User: Which surface of UPF0147 protein EU549_02265, from Archaea, does this 63-residue minibinder cover?

Target: MPTEEGQDDNEGNKEYLDSDDDEEYDDDEYDDDEYDDEIDPEETIQQIIQLLAQVCNNSSVPRNIRRAADDAIRILESEKGTPAHKASNAISILDEISQDPNCPLYARTKIWNTVSLLETIQD

Starting binder: SDERRKRLYKLAYQLQYQLPELMKQNKGGGGDDDEEIREVIEELLEIIDRLAKLLRKMEKKEQ

A model of the two together, with the target as the first chain:
Amino acid sequence: MPTEEGQDDNEGNKEYLDSDDDEEYDDDEYDDDEYDDEIDPEETIQQIIQLLAQVCNNSSVPRNIRRAADDAIRILESEKGTPAHKASNAISILDEISQDPNCPLYARTKIWNTVSLLETIQD
Amino acid sequence: SDERRKRLYKLAYQLQYQLPELMKQNKGGGGDDDEEIREVIEELLEIIDRLAKLLRKMEKKEQ
């Protein structure tokens, strides 16, 4: 059984993650050799868009917060700019709205998650 | 950069401040009917771990 559902250290690598629990696609299993192999920021962007869509589609979230999440999605879907530039712009929007006292905790947590993922994207 | 590092520390403080409050709320749920709070706690822990890794990488770069 290659997977345990322990909710601990799944972060180091993606080998347990989504499709086949312990897959390493064509990449090596080395965790920091990927600096020369590109880490595909588009895969991370798609993950972020999925998280933001959960905020946009939740009618219990105040409208201004849903709007900010949508604006961030549009930036990330744009073909204009590098992934790092798009991430920087999205962070500006999301960090500000994450401090809104009207933001419910579940939405704030999603936004914090997306900001932390955006911070992994750099040129 | 210093601004990015400060932003990451600020976010980490916010999450670490929130986590004990949620654990208090979940502690009373021995019957385990409060799945929503558990899911938030799991997501917060994942985010905190990611931020810790980012901060360690930035410390090595600045040295």

Expert: It covers a helical face running from the target's Leu105, past Thr109 and Trp112, to Ser116, Glu119 and Thr120. Binder helix 1 lays Leu11, Gln14 and Leu15 against the tryptophan and pairs Arg4 and Arg7 with the glutamate. Helix 2 runs alongside, mixing hydrophobic packing with polar contacts. All the structures and binding effects here come from computation rather than measurement.

User: Taking the best binder so far as the parent each time, what does L15S do?

Expert: Leu15, in helix 1, rests against the target's Trp112. Predicted affinity increases, and this mutant becomes the parent. Serine only grazes the ring, while binder Arg7 gains contact with the target's Asp95. A smaller side chain may let the helix settle more favorably.

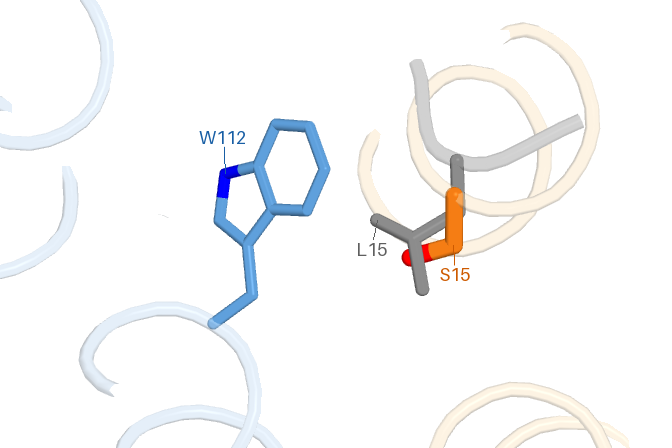
L15S is shown with the old side chain in gray, the new one in orange and the target's Trp112 in blue. These views use one predicted model apiece and draw its polar contacts as dashes; a bond that most other predictions lack is treated as absent in the text.

User: What about V40I?

Expert: Val40, in helix 2, sits against the target's Leu105, Tyr106 and Thr109. The mutation is expected to hurt badly. The mutant has no reliable placement on the target, so its contacts are unknown. Perhaps this spot cannot fit a longer side chain that keeps valine's stiff branching.

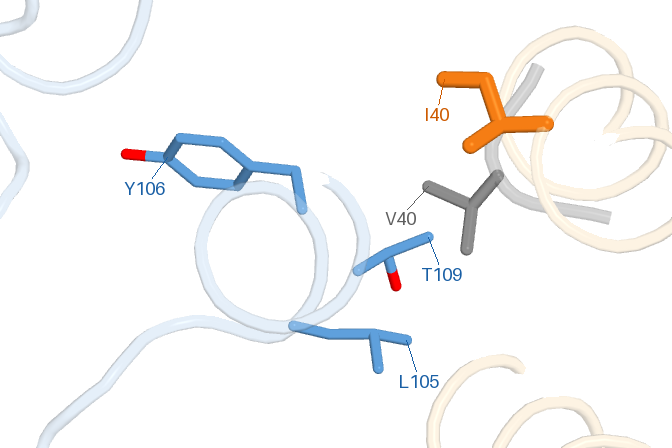
V40I is overlaid on the parent's pose beside target Leu105, Tyr106 and Thr109.

User: And K10R?

Expert: Lys10, in helix 1, just brushes the target's Gln99. The change is predicted to improve binding, and it joins L15S in the parent. Arg10 forms a salt bridge with the target's Asp95, probably because its longer reach and broad guanidinium group suit that carboxylate.

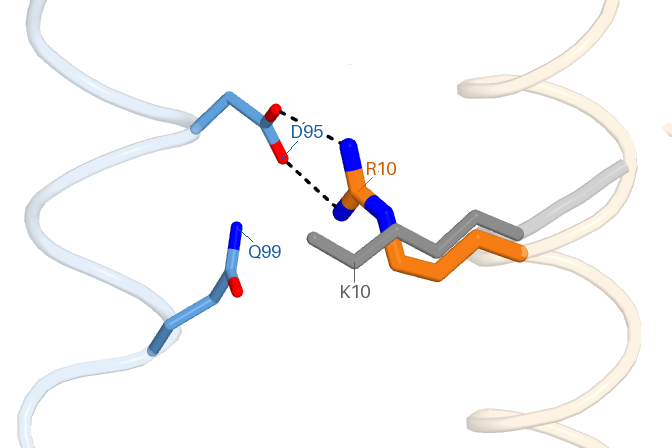
K10R appears with target Asp95 and Gln99.

User: How does V40I fare with Arg10 present?

Expert: Val40 still contacts the target's Leu105, Tyr106 and Thr109. Predicted affinity again decreases sharply, with no dependable bound structure. The added salt bridge apparently cannot offset isoleucine's cost.

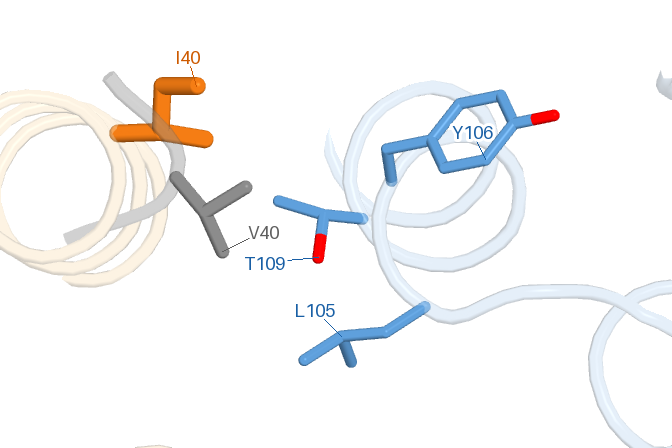
V40I is laid onto the parent's pose near target Leu105, Tyr106 and Thr109.

User: What happens with R50W?

Expert: Arg50, in helix 2, hydrogen-bonds to the target's Asn113 and Ser116 and lies against its Ser116, Leu117 and Thr120. Tryptophan is predicted to be very harmful. It touches target Ser116 and Thr120 and bonds to the serine's backbone, but gives up Asn113 and Leu117. Binder Leu54 also loses the target's Glu119. A rigid ring seems a poor substitute for a flexible chain with several hydrogen-bond donors.

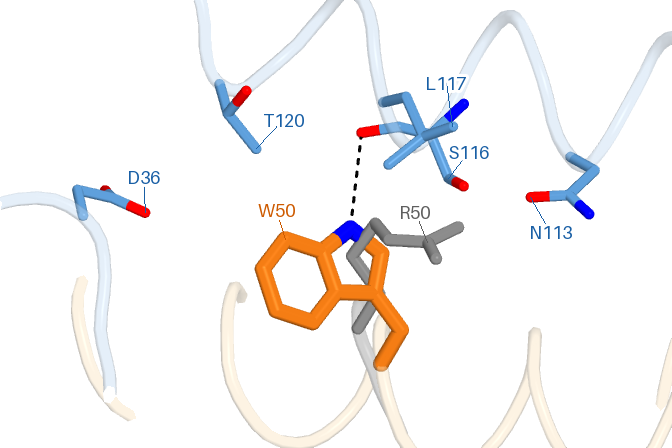
R50W is shown among target Asn113, Ser116, Leu117 and Thr120.

User: What does R7N do?

Expert: Arg7, in helix 1, leans on the target's Ile91 and Asp95 and forms a salt bridge with its Glu119. The mutation is predicted to impair binding severely. No trustworthy complex emerges, plausibly because asparagine lacks both the reach and the charge for this acidic patch.

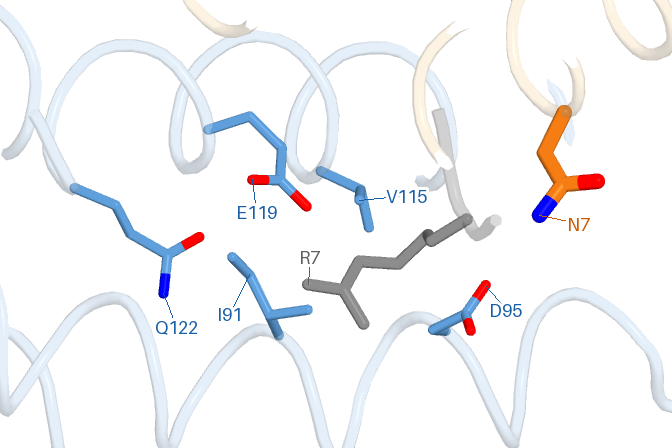
R7N is overlaid on the parent's pose with target Ile91, Asp95 and Glu119.

User: How about I47L?

Expert: Ile47, in helix 2, nestles among the target's Thr109, Trp112 and Asn113. Leucine is expected to hurt greatly, and the binder's position becomes uncertain. The two side chains are equal in size and both hydrophobic, which suggests that shape matters here.

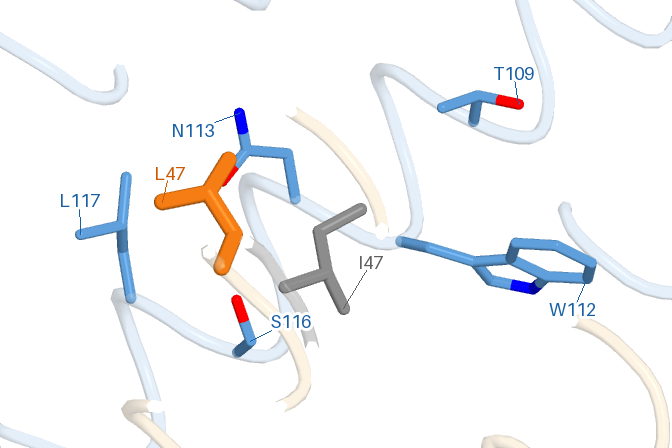
I47L is placed on the parent's pose beside target Thr109, Trp112 and Asn113.

User: And Q14D?

Expert: Gln14, in helix 1, lies against the target's Trp112. The swap is predicted to be harmless but brings no gain, so the parent stays. Aspartate touches the same ring, suggesting that this contact does not depend on glutamine's amide.

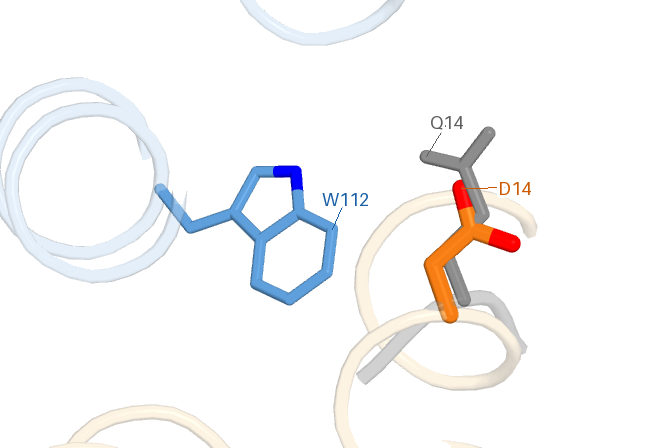
Q14D appears next to target Trp112.

User: What about K57E?

Expert: Lys57, in helix 2, only skims the target's Asp123. Predicted affinity is about the same, and the mutation is not kept. Glutamate finds no stable partner, and binder Gln18 loses contact with the target's Trp112. Position 57 is probably too peripheral for a charge reversal to matter much.

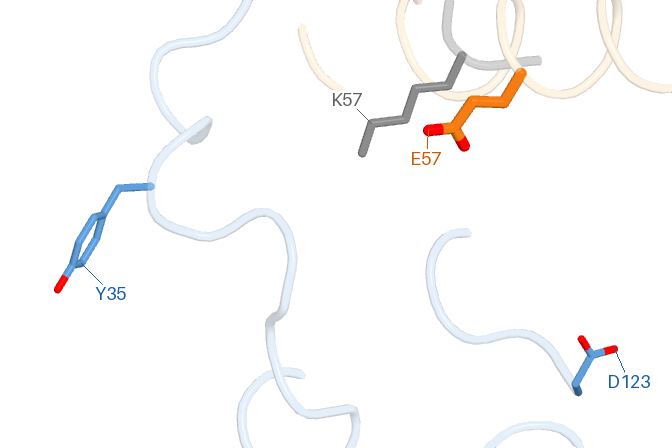
K57E is shown with target Tyr35 and Asp123.

User: What happens with R10I?

Expert: Arg10 holds the helix 1 salt bridge to the target's Asp95. Predicted affinity decreases steeply, and the mutant cannot be placed with confidence. Isoleucine likely suits this polar spot poorly, since it cannot pair with a carboxylate.

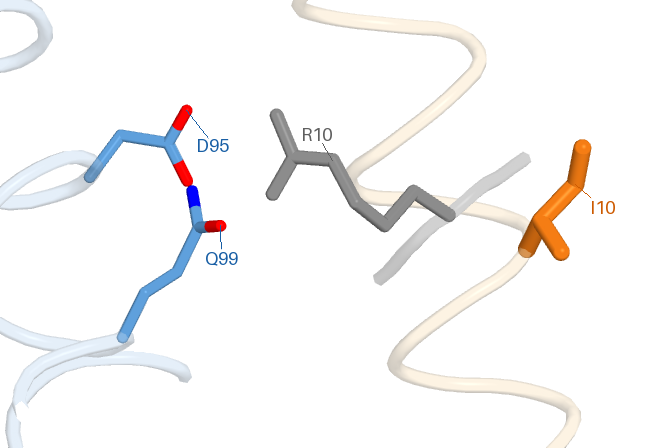
R10I is overlaid on the parent's pose near target Asp95 and Gln99.

User: How does R7L fare?

Expert: Arg7 spans the target's Ile91, Asp95 and Glu119. Leucine is predicted to be very harmful, leaving no convincing bound arrangement. It could in principle pack against the target's isoleucine, but that seems insufficient without the salt bridge.

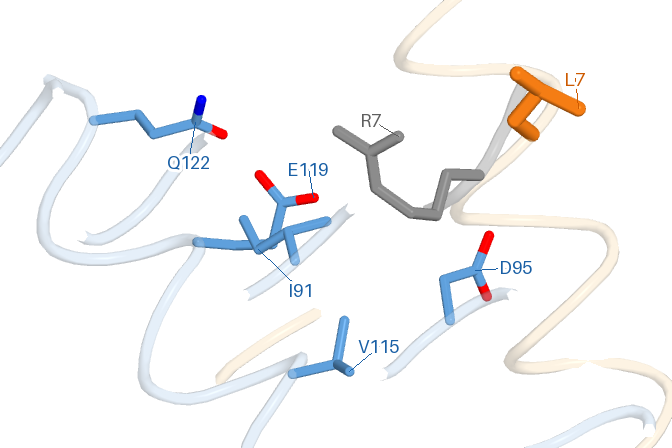
R7L is laid onto the parent's pose with target Ile91, Asp95 and Glu119.

User: And Q18V?

Expert: Gln18, in helix 1, touches the target's Leu105 and Trp112. Valine is expected neither to help nor to hurt, so glutamine stays. The shorter side chain keeps the tryptophan contact and drops the leucine one, which apparently contributes little.

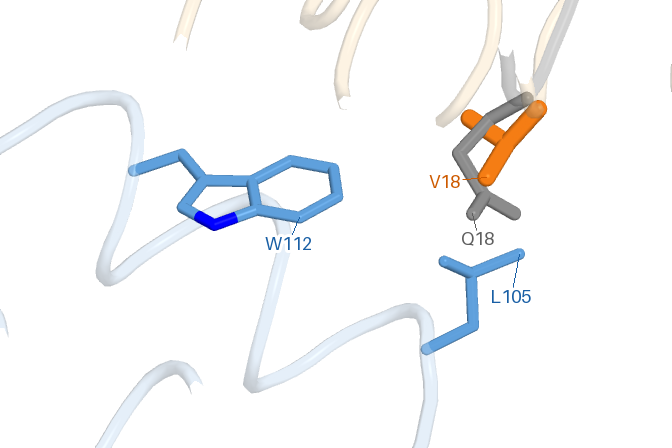
Q18V appears with target Leu105 and Trp112.

User: What does K57M do?

Expert: Lys57 has just its glancing contact with the target's Asp123. Predicted binding hardly changes, and the parent stands. Methionine makes no lasting contact, so it presumably finds no hydrophobic site to fill.

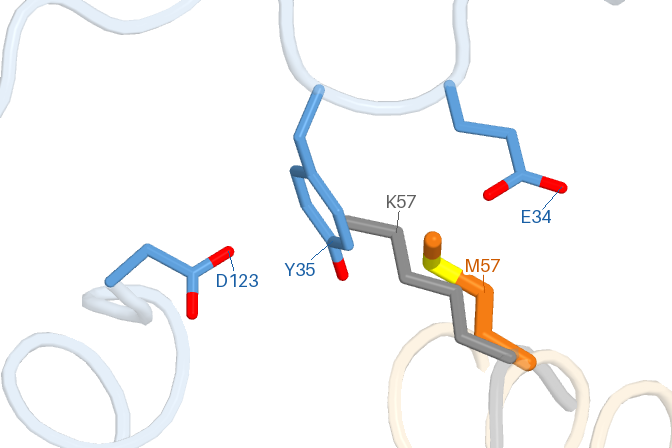
K57M is shown with target Glu34, Tyr35 and Asp123.

User: What about I47P?

Expert: Ile47 fits against the target's Thr109, Trp112 and Asn113. Proline is predicted to impair binding greatly. It keeps the latter two contacts but loses the threonine. Binder Val40 also loses target Tyr106 and Thr109, and binder Glu43 loses its hydrogen bond to target Asn113, although binder Ser15 now meets the tryptophan. Proline lacks a backbone NH and may distort helix 2, besides removing isoleucine's shape.

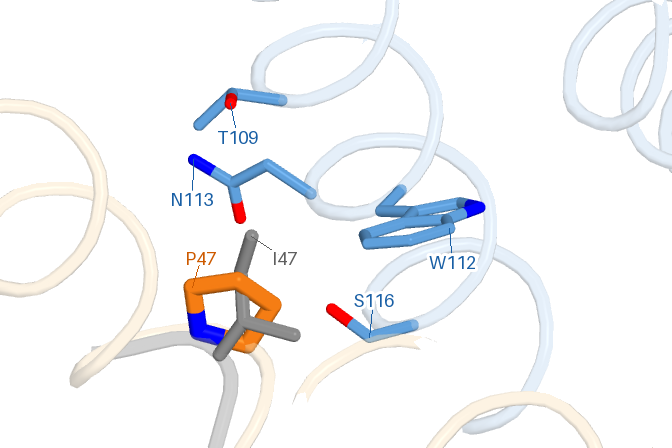
I47P is shown among target Thr109, Trp112, Asn113 and Ser116.

User: How about L8N?

Expert: Leu8, in helix 1, presses against the target's Glu119. Asparagine is expected to hurt a great deal, and no reliable complex results. Leucine may cover the glutamate's carbon chain and stabilize its own helix, both jobs that asparagine does poorly.

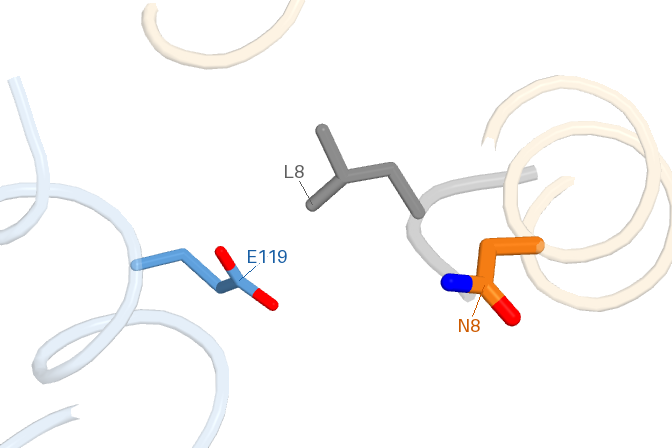
L8N is overlaid on the parent's pose beside target Glu119.

User: What happens with V40Q?

Expert: Val40 meets the target's Leu105, Tyr106 and Thr109. This mutation is predicted to be harmless, though it is not carried forward. Glutamine only brushes target Leu105, and binder Leu44 and Ile47 lose target Thr109, while binder Ser15 gains target Trp112. These contacts do not readily explain the tolerance. Flexible glutamine may bend aside where isoleucine cannot.

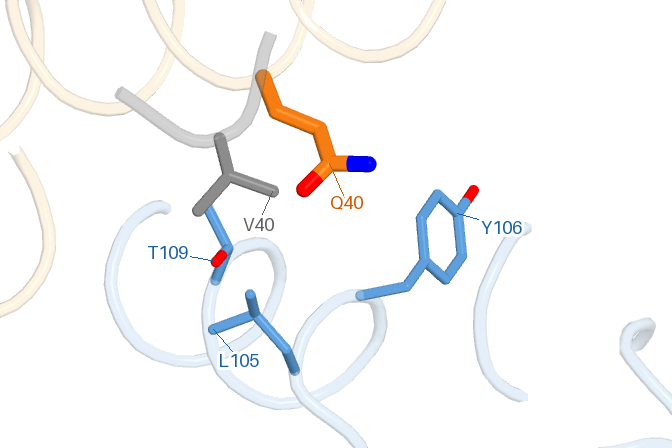
V40Q appears with target Leu105, Tyr106 and Thr109.

User: And K57L?

Expert: Lys57 scarcely reaches the target's Asp123. Predicted affinity holds roughly level, leaving the parent in place. Like glutamate and methionine, leucine has no steady partner, consistent with a position outside the working interface.

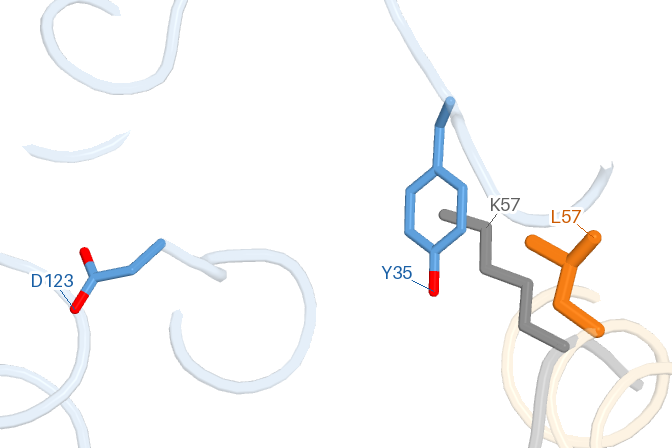
K57L is shown with target Tyr35 and Asp123.

User: What does L22Y do?

Expert: Leu22, in helix 1, makes a hydrophobic contact with the target's Leu105. A large decrease in affinity is predicted, and how the mutant would sit is unclear. Tyrosine's ring may be too bulky for this pairing.

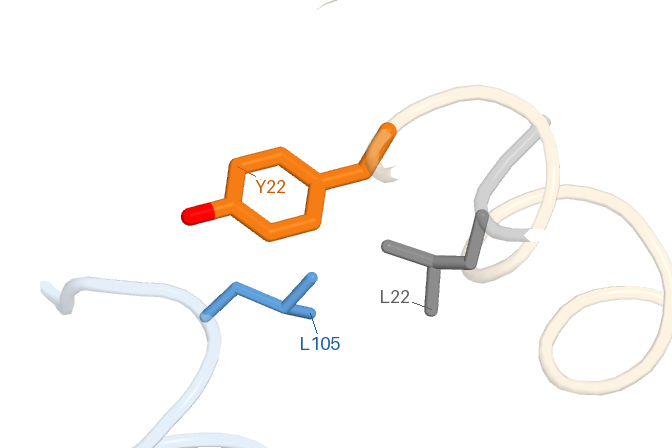
L22Y is placed on the parent's pose next to target Leu105.

User: What about R7F?

Expert: Arg7 contacts the target's Ile91 and Asp95 and pairs with its Glu119. Phenylalanine is expected to hurt severely, with no well-defined bound position. As with asparagine and leucine, the likely cause is the loss of a long, positively charged side chain between acidic residues.

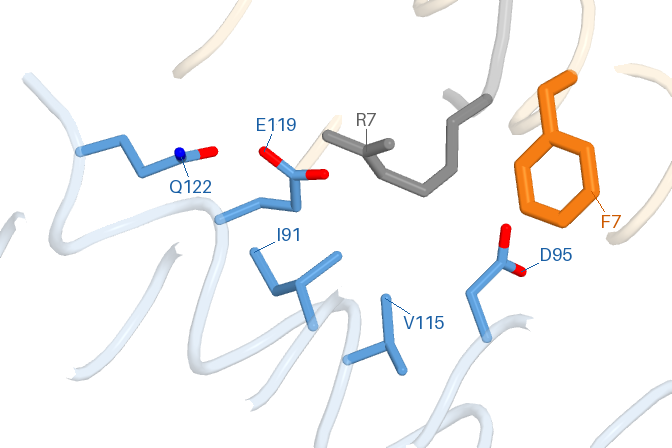
R7F is overlaid on the parent's pose with target Ile91, Asp95 and Glu119.

User: Which design comes out best overall?

Expert: The one carrying L15S and K10R. It is predicted to bind far better than the starting binder, and its interface is modelled with confidence.

Final binder: SDERRKRLYRLAYQSQYQLPELMKQNKGGGGDDDEEIREVIEELLEIIDRLAKLLRKMEKKEQ

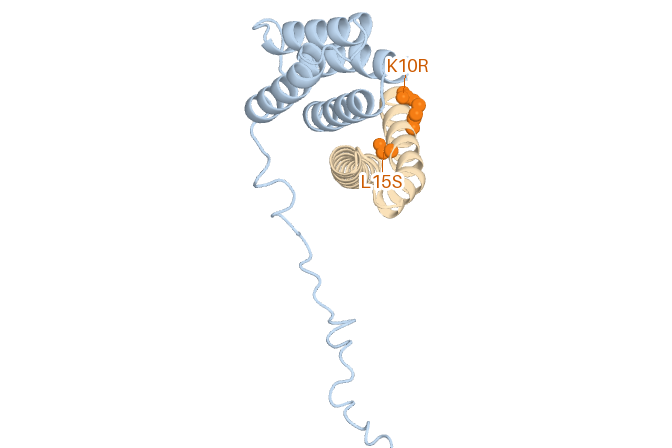
The final complex shows the target in pale blue and the binder in pale orange, with the L15S and K10R side chains as orange spheres.

User: What does this target want from a binder?

Expert: On helix 1, the predictions favor arginines at positions 7 and 10, facing the target's Glu119 and Asp95. They also favor leucines at 8 and 22, against the target's Glu119 and Leu105, and small serine over leucine at 15, beside its Trp112.

On helix 2, they favor isoleucine at 47, against the target's Thr109, Trp112 and Asn113, and arginine at 50, bonding to its Asn113 and Ser116. Binder Arg4, Leu11, Glu43, Leu44, Leu51 and Leu54 also line the modelled interface, but no mutant tests them. The binder tolerates aspartate at 14, valine at 18, glutamine at 40 and varied residues at 57, each without predicted gain.

The predictions argue against uncharged replacements for Arg7 or Arg10, asparagine at 8, large aromatics at 22 or 50, and proline at 47. Even conservative swaps call for care, since V40I and I47L are both expected to cost a great deal of affinity.